Side-chain swaps in a minibinder against NHP2-like protein 1

The target is NHP2-like protein 1: MTEPEVNPKAYPLADAQLTKTLLDLVQQAANYKQLRKGANEATKTLNRGIAEFIVMAADAEPLEIILHLPLLCEDKNVPYVFVRSKQALGRACGVSRPVIACAVTIKEGSQLKPQIQSLQQSIERLLV

The starting design is an 86-residue minibinder: GKKLNRDEILTELLKEFTKVYLEKGVGEGFEKDLEKKTKSFAKRKKKNYVDEDDDDDDEEEIEAKILKIGKKHIKRAVRIFRAFAQ

Co-folded model of the target and the binder:
């Protein structure tokens, strides 16, 4: 039996229910052109002040290559969260490759705003 | 060198912290290694940093501002990297 316990080192890690909600929103954000894919793109959205929240993959190898993102998010007061699988995040982003980080971006008049705000609150509760 | 604002300076510094972790891992002295990296980074980048309240700050004042930015993030970086190393 391999690994029923999750290593908590990818903090905070979304549980299964939150992961499903997150990945669904990421997919919708991609369709509405409110998504930037990649660690460099996420960094740019944070520096430009247009990030609503950041999603990262806990199985990035090595995980350290995205570790500046949590640090930057805390400086910018942007919610951030890990999901378990870069493959699942890639599929949600609408690409056939793994994605280790992405950013949901601010868009005026977005139809997604209520779901984004709900997820931001859920993520903030995880960050304590 | 290209002129960088506070956010860009912070991003560059945090990437330097990641490089220290990749090179040396987390052990005794990791926090001191980040402090050393911050000091050398501040010396290199003082000519590139433009504060939002930009006046004629001299290079010593700019270096000190970069050090202050880095100091605020060292403990957070140590906490996060130690969690990943366990």
């Amino acid at each position: 039996m391999t690994e029923p316990e999750v290593n908590p080192k990818a903090y905070p890690l979304a549980d299964a229910q939150l992961t499903k909600t997150l990945l669904d929103l990421v997919q919708q954000a991609a369709n509405y052109k409110q998504l930037r894919k990649g660690a460099n793109e996420a960094t740019k959205t944070l520096n430009r002040g247009i990030a609503e929240f950041i999603v990262m993959a806990a199985d990035a190898e090595p995980l350290e290559i995205i570790l500046h993102l949590p640090l930057l998010c805390e400086d910018k007061n942007v919610p951030y969260v890990f999901v378990r699988s870069k493959q699942a995040l890639g599929r949600a982003c609408g690409v056939s490759r793994p994605v280790i980080a992405c950013a949901v971006t601010i868009k005026e008049g977005s139809q997604l705003k209520p779901q984004i705000q709900s997820l931001q609150q859920s993520i903030e509760r995880l960050l304590v | 060198g290209k002129k960088l604002n506070r956010d860009e300076i912070l991003t560059e510094l945090l990437k330097e912290f990641t490089k220290v972790y990749l090179e040396k891992g987390v052990g005794e002295g990791f926090e001191k290694d980040l402090e050393k990296k911050t000091k050398s980074f501040a010396k290199r980048k003082k000519k590139n940093y433009v504060d939002e309240d930009d006046d004629d700050d001299d290079e010593e004042e700019i270096e000190a501002k970069i050090l202050k930015i880095g100091k605020k993030h060292i403990k957070r970086a140590v906490r996060i990297f130690r969690a990943f190393a366990q």

All structures and effects on binding described here are computed, not measured.

Arg6Ala+Leu14Ile+Arg79Asn may render the binder less potent than the starting design, by prediction. Originally, Leu14 in binder helix 1 rests against target Leu71 and Leu72, Arg79 in helix 3 forms a salt bridge with target Glu74, and Arg6 grazes target Asp75. The variant cannot be placed reliably, so a lost charge pair and a poorer hydrophobic fit are only inferences.

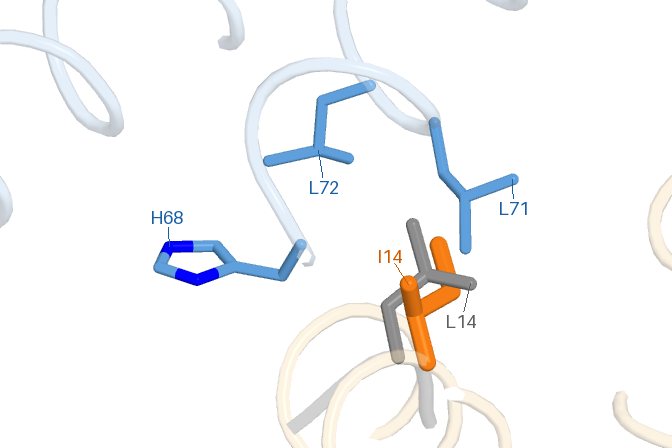
Leu14Ile beside target His68, Leu71 and Leu72, with the old side chain gray, the new one orange and target residues blue. Each close-up shows one of several predicted models, with close polar atoms joined by dashes; only those that persist from model to model count as bonds in the text.

The predicted effect of Arg6Phe+Leu22His+Phe81Ala on binding is detrimental. In the starting design, binder Leu22 lies against target Glu64 and binder Phe81 against target Leu67. The new contacts are uncertain, but histidine is more polar than leucine and alanine lacks the aromatic ring, so less nonpolar surface may be buried.

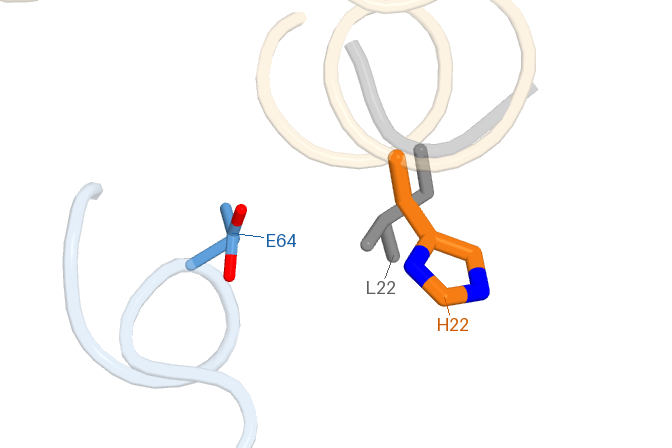
Leu22His near target Glu64, with the designs superposed.

For Leu22Val+Phe84Met, the computed verdict is a loss. Valine shortens the side chain facing target Glu64, while flexible methionine replaces a ring that meets target Lys9 and Leu67. No dependable complex emerges to show which swap matters, or why.

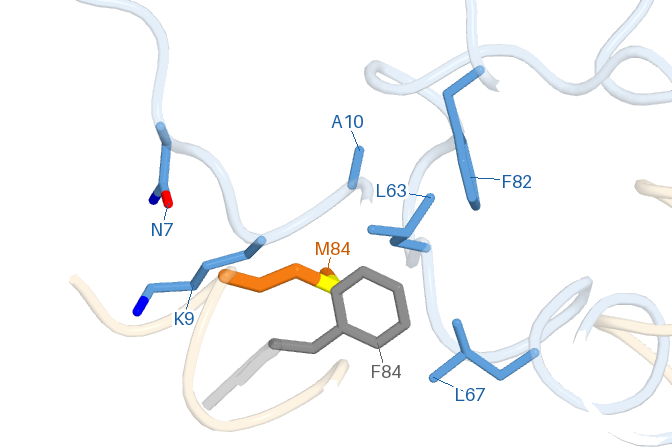
Phe84Met near target Lys9, Leu67 and Phe82, with the designs superposed.

The Arg6Lys+Thr11Leu+His73Met variant is predicted to bind worse. Binder Arg6 and His73 only brush target Asp75, whereas Thr11 touches target Thr43 and hydrogen-bonds to target Asn47. A leucine side chain cannot make that bond, which may contribute, although the variant's placement is unresolved.

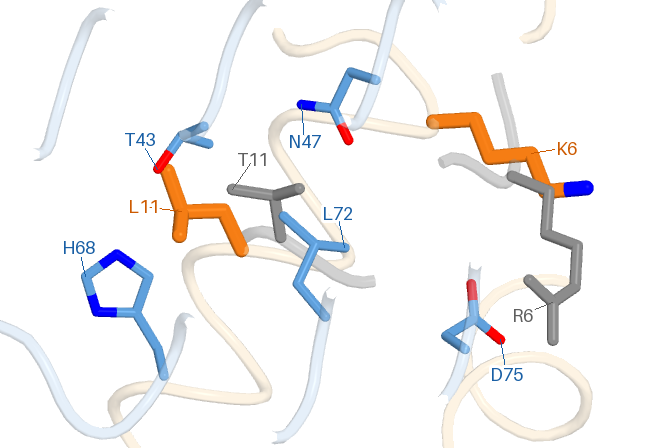
Thr11Leu and Arg6Lys near target Thr43, Asn47 and Asp75.

Ala77Leu+Gln86Asp weakens modelled binding, and the starting design remains the running best. Binder Ala77 sits against target Leu71, and the terminal Gln86 meets target Lys9 through packing and a backbone hydrogen bond. Leucine might crowd a space suited to a methyl group, but there is no trustworthy structure to confirm this.

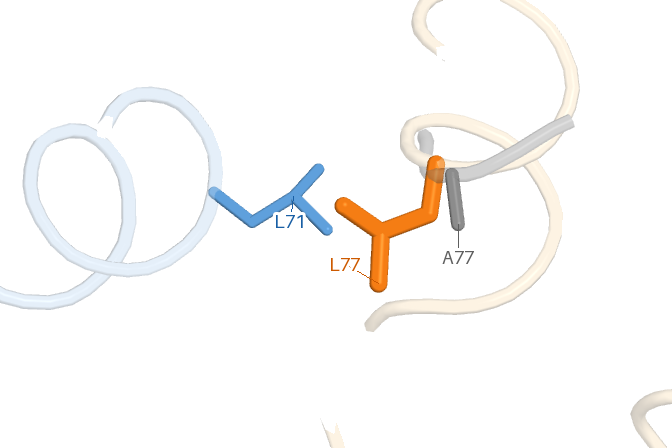
Ala77Leu beside target Leu71, with the designs superposed.

The modelled interface after Leu14Ala+Lys15Met+Phe84Met is plausibly more stable, and this variant becomes the running best. Binder Ala14 keeps the contact with target Leu71 and exchanges target Leu72 for His68. Met15 lies against target His68 as lysine did, without the charge, while Met84 retains target Lys9 and Leu67 and adds Pro70.

Elsewhere, binder Thr11 shifts from target Thr43 to Leu72, Ala83 reaches target Tyr11, and Arg6 approaches the like-charged target Lys76. A smaller residue at position 14 and two pliable methionines may let the helices settle onto this largely nonpolar patch. Phe84Met also appears in an earlier losing variant, so its value cannot be separated from its partners.

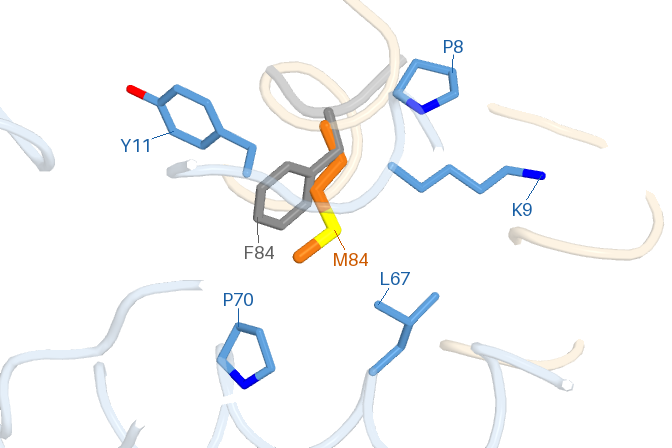
Phe84Met near target Lys9, Tyr11, Leu67 and Pro70, with the designs superposed.

Glu12Asp+Asp55Glu may leave the binder less potent than the running best, according to the prediction. Both swaps conserve charge, and neither Glu12 in binder helix 1 nor Asp55 in a loop touches the target consistently. The variant has no reliable docking, and the contacts do not explain the loss.

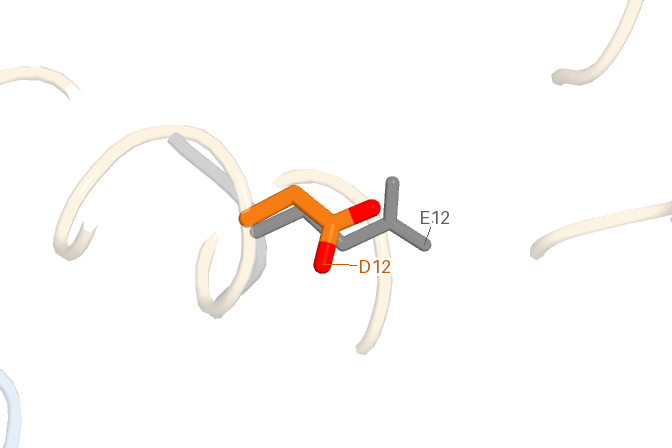
Glu12Asp, with no target residue close enough to draw.

The expected effect of Asp7Gln+Ala77Arg+Phe81Tyr is strongly detrimental. Binder Asp7 touches target Asn47 and forms a salt bridge with target Lys76, despite lying near target Asp75. Binder Ala77 and Phe81 now just skim target Leu71 and Leu67, respectively. The new arrangement is uncertain, but removing a salt bridge while bringing a charge and a hydroxyl toward leucines could be costly.

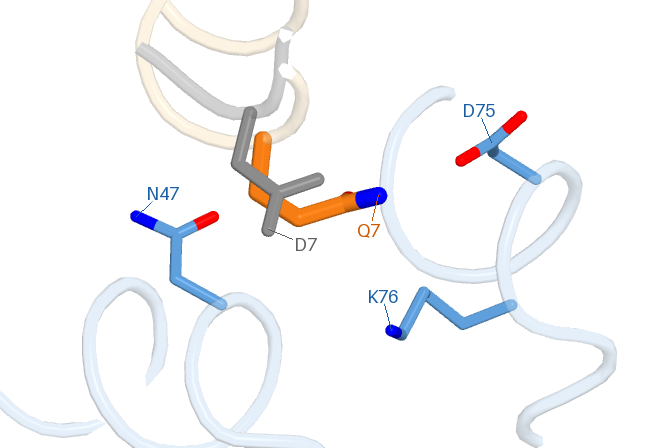
Asp7Gln near target Asn47, Asp75 and Lys76.

For Thr18Tyr+Ile80Leu, the computed verdict is a large loss. Binder Thr18 fits against target Glu64 and Leu67, and Ile80 nestles among target Pro70, Leu71 and Glu74. Tyrosine is much bulkier than threonine, and leucine branches farther from the backbone than isoleucine. Either could spoil a close fit, though the variant yields no credible complex to inspect.

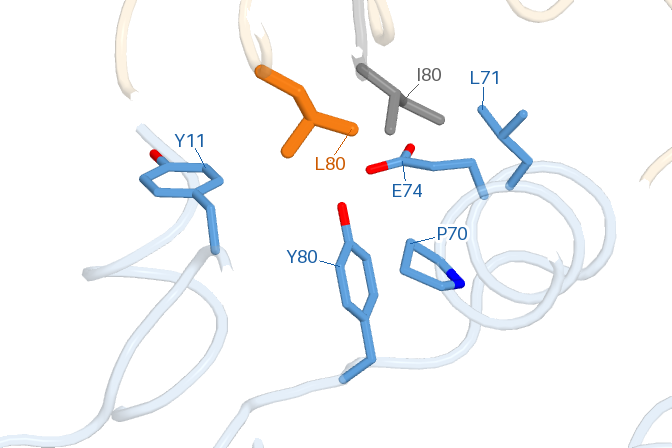
Ile80Leu near target Pro70, Leu71 and Glu74.

The Met15Lys+Leu22Val+Lys68Glu variant is predicted to bind worse. It returns a charge to the position facing target His68 and shortens binder Leu22, which here reaches target Lys9 and Glu64. It also reverses the charge of binder Lys68, which has no lasting target contact. With the new geometry unsettled, the cause remains open.

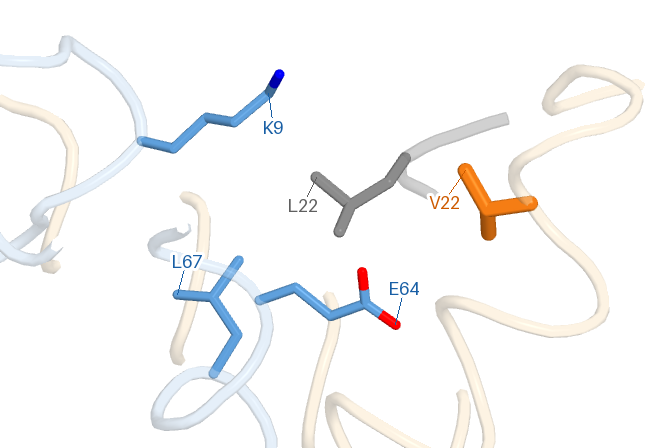
Leu22Val near target Lys9, Glu64 and Leu67, with the designs superposed.

Lys19Arg+Tyr21Gln greatly weakens predicted binding. Binder Lys19 makes no persistent contact and its swap preserves charge, whereas Tyr21 leans on target Lys9 and Leu67. Replacing that broad ring with a polar amide is the likelier cause, although the swaps come together and the variant cannot be positioned with confidence.

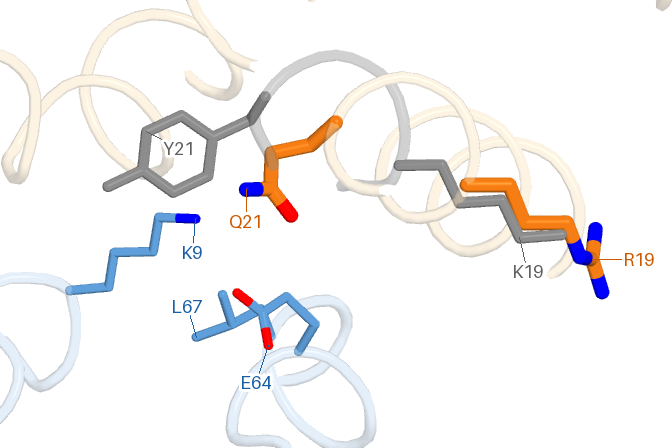
Tyr21Gln and Lys19Arg near target Lys9, Glu64 and Leu67.

The modelled interface after Ala77Trp+Ile80Phe is plausibly far less stable. These binder positions lie about one helical turn apart and both face target Leu71, with Ile80 also meeting target Pro70 and Glu74. No clear binding arrangement results, perhaps because two large rings overfill the space and hold helix 3 away.

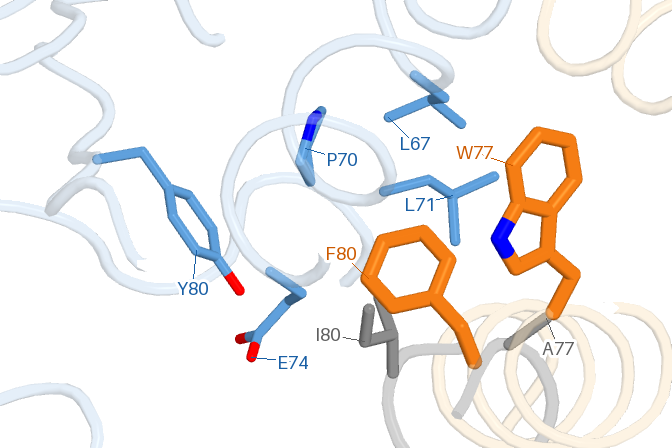
Ile80Phe and Ala77Trp near target Pro70, Leu71 and Glu74.

Thr18Val+Leu22Val may render the binder more potent, by prediction, and both swaps enter the running best. Val18 keeps threonine's contacts with target Glu64 and Leu67 and adds His68, while Val22 stays on target Glu64 but releases Lys9. Exchanging a hydroxyl for a methyl at position 18 preserves shape and may better suit the neighboring target leucine. Leu22Val has already appeared in two losing variants, which points toward Val18 without isolating it.

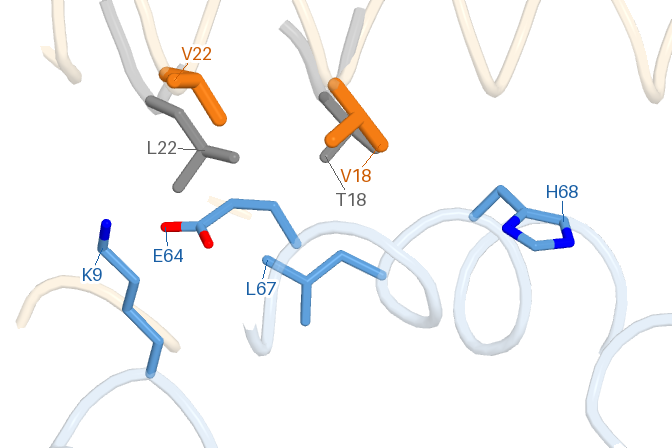
Thr18Val and Leu22Val near target Lys9, Glu64, Leu67 and His68.

The computed effect of Val18Thr+Arg79Tyr is strongly detrimental. The restored threonine touches only target Leu67, giving up Glu64 and His68. Tyr79 loses arginine's salt bridge with target Glu74 and finds no steady replacement, and binder Leu10 parts from target Asp75. Both helices therefore lose contacts, and either swap could account for much of the decline.

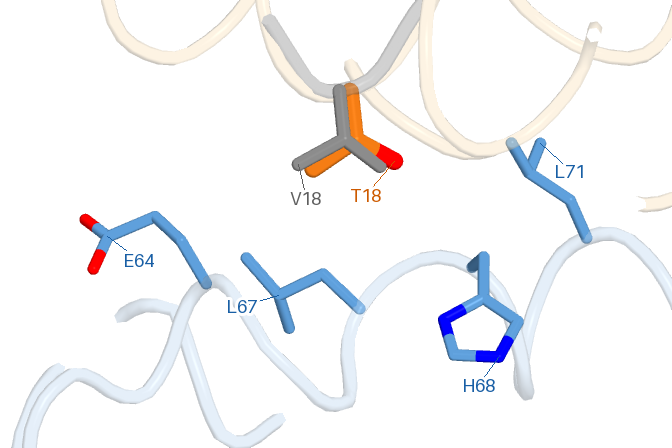
Val18Thr near target Glu64, Leu67, His68 and Leu71.

For Asp58Ser+Ile62Val, the predicted verdict is a large gain, and the variant becomes the running best. Neither binder position, 58 in a loop or 62 in helix 3, holds a target contact before or after. Elsewhere, target Leu71 gains a contact with binder His73 and loses one with binder Phe81. Removing a charge from a very acidic stretch and trimming a side chain might adjust how helix 3 sits, but the contacts do not explain a gain this large.

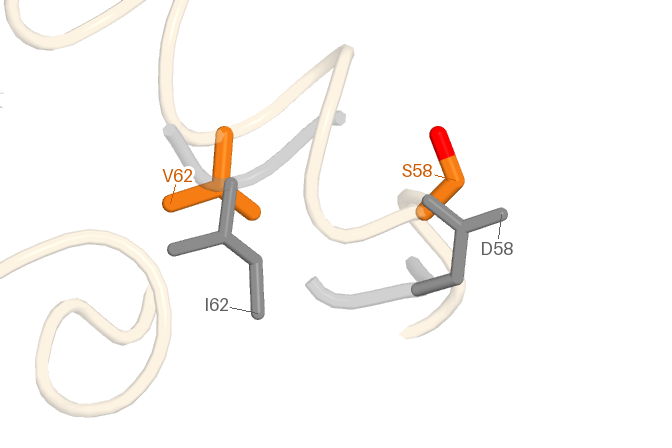
Asp58Ser and Ile62Val, with no target residue close enough to draw.

The Asp7Gly+Met15Leu+Phe81Ala variant is expected to bind worse. Gly7 forfeits the salt bridge with target Lys76 and scarcely reaches target Asn47. Ala81 loses the ring's contact with target Leu67, and binder Tyr21 also leaves that leucine, while Leu15 still meets target His68. Binder Thr11 regains target Thr43 and Arg6 moves clear of target Lys76, but these changes apparently fail to compensate.

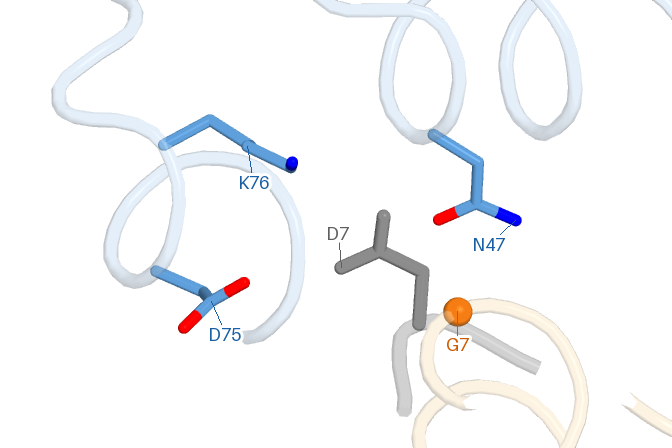
Asp7Gly near target Asn47, Asp75 and Lys76.

Ile80Ala+Gln86Leu sharply weakens modelled binding and is not carried forward. Where binder Ile80 fills the space among target Pro70, Leu71 and Glu74, alanine only grazes the latter two. Position 86 has no stable contact in either design, so lost packing at 80 is the likelier cause. Among other shifts, binder Ala77 and Phe81 close onto target Leu71, and Arg6 loses its salt bridge with target Asp75.

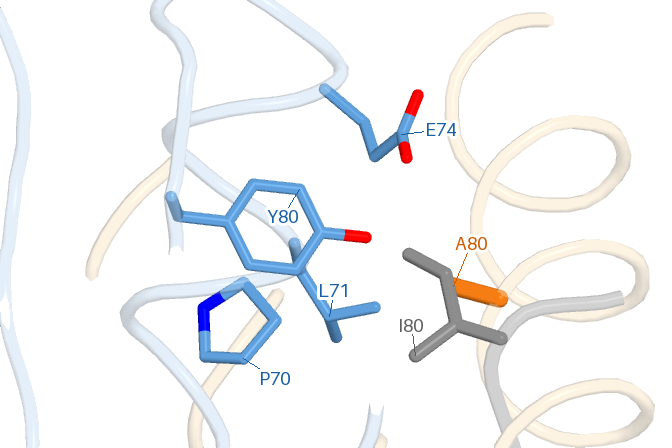
Ile80Ala near target Pro70, Leu71, Glu74 and Tyr80.

The overall best design carries Leu14Ala+Lys15Met+Thr18Val+Leu22Val+Asp58Ser+Ile62Val+Phe84Met. It is predicted to bind far better than the starting design, through a confidently modelled interface.

Its sequence is: GKKLNRDEILTELAMEFVKVYVEKGVGEGFEKDLEKKTKSFAKRKKKNYVDEDDDDDSEEEVEAKILKIGKKHIKRAVRIFRAMAQ

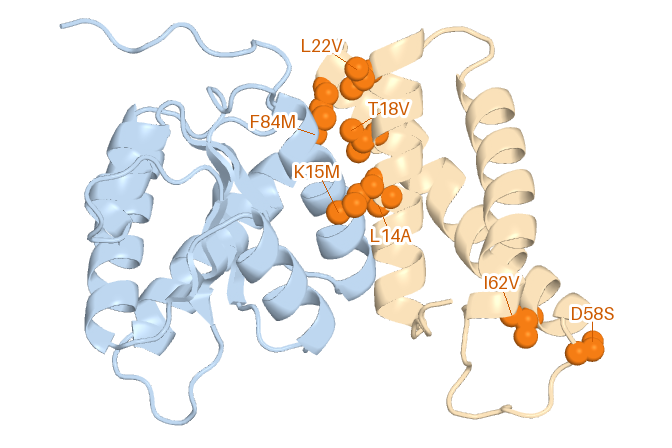
The whole final complex, with the target pale blue, the binder pale orange and side chains that differ from the start as orange spheres.

Against this target, the predictions favor compact or flexible nonpolar side chains over the helical surface formed by target Leu67, His68, Pro70, Leu71 and Leu72. Binder helix 1 supplies Ala14, Met15 and Val18, with Val22 beside target Glu64, and helix 3 supplies Ile80 and Met84. The rings of binder Tyr21 and Phe81 cover target Leu67. Around this core, the favored design pairs binder Asp7 with target Lys76, Thr11 with target Asn47, Arg79 with target Glu74, and Arg6, His73 and Arg76 with target Asp75. Away from the interface, binder Ser58 and Val62 are favored as a pair.

The predictions disfavor variants that put bulky residues at binder positions 18 or 77, replace Ile80, strip the rings from 21 or 81, or remove the polar partners at 7, 11 or 79. Because every variant combines swaps, these preferences for individual positions remain inferences.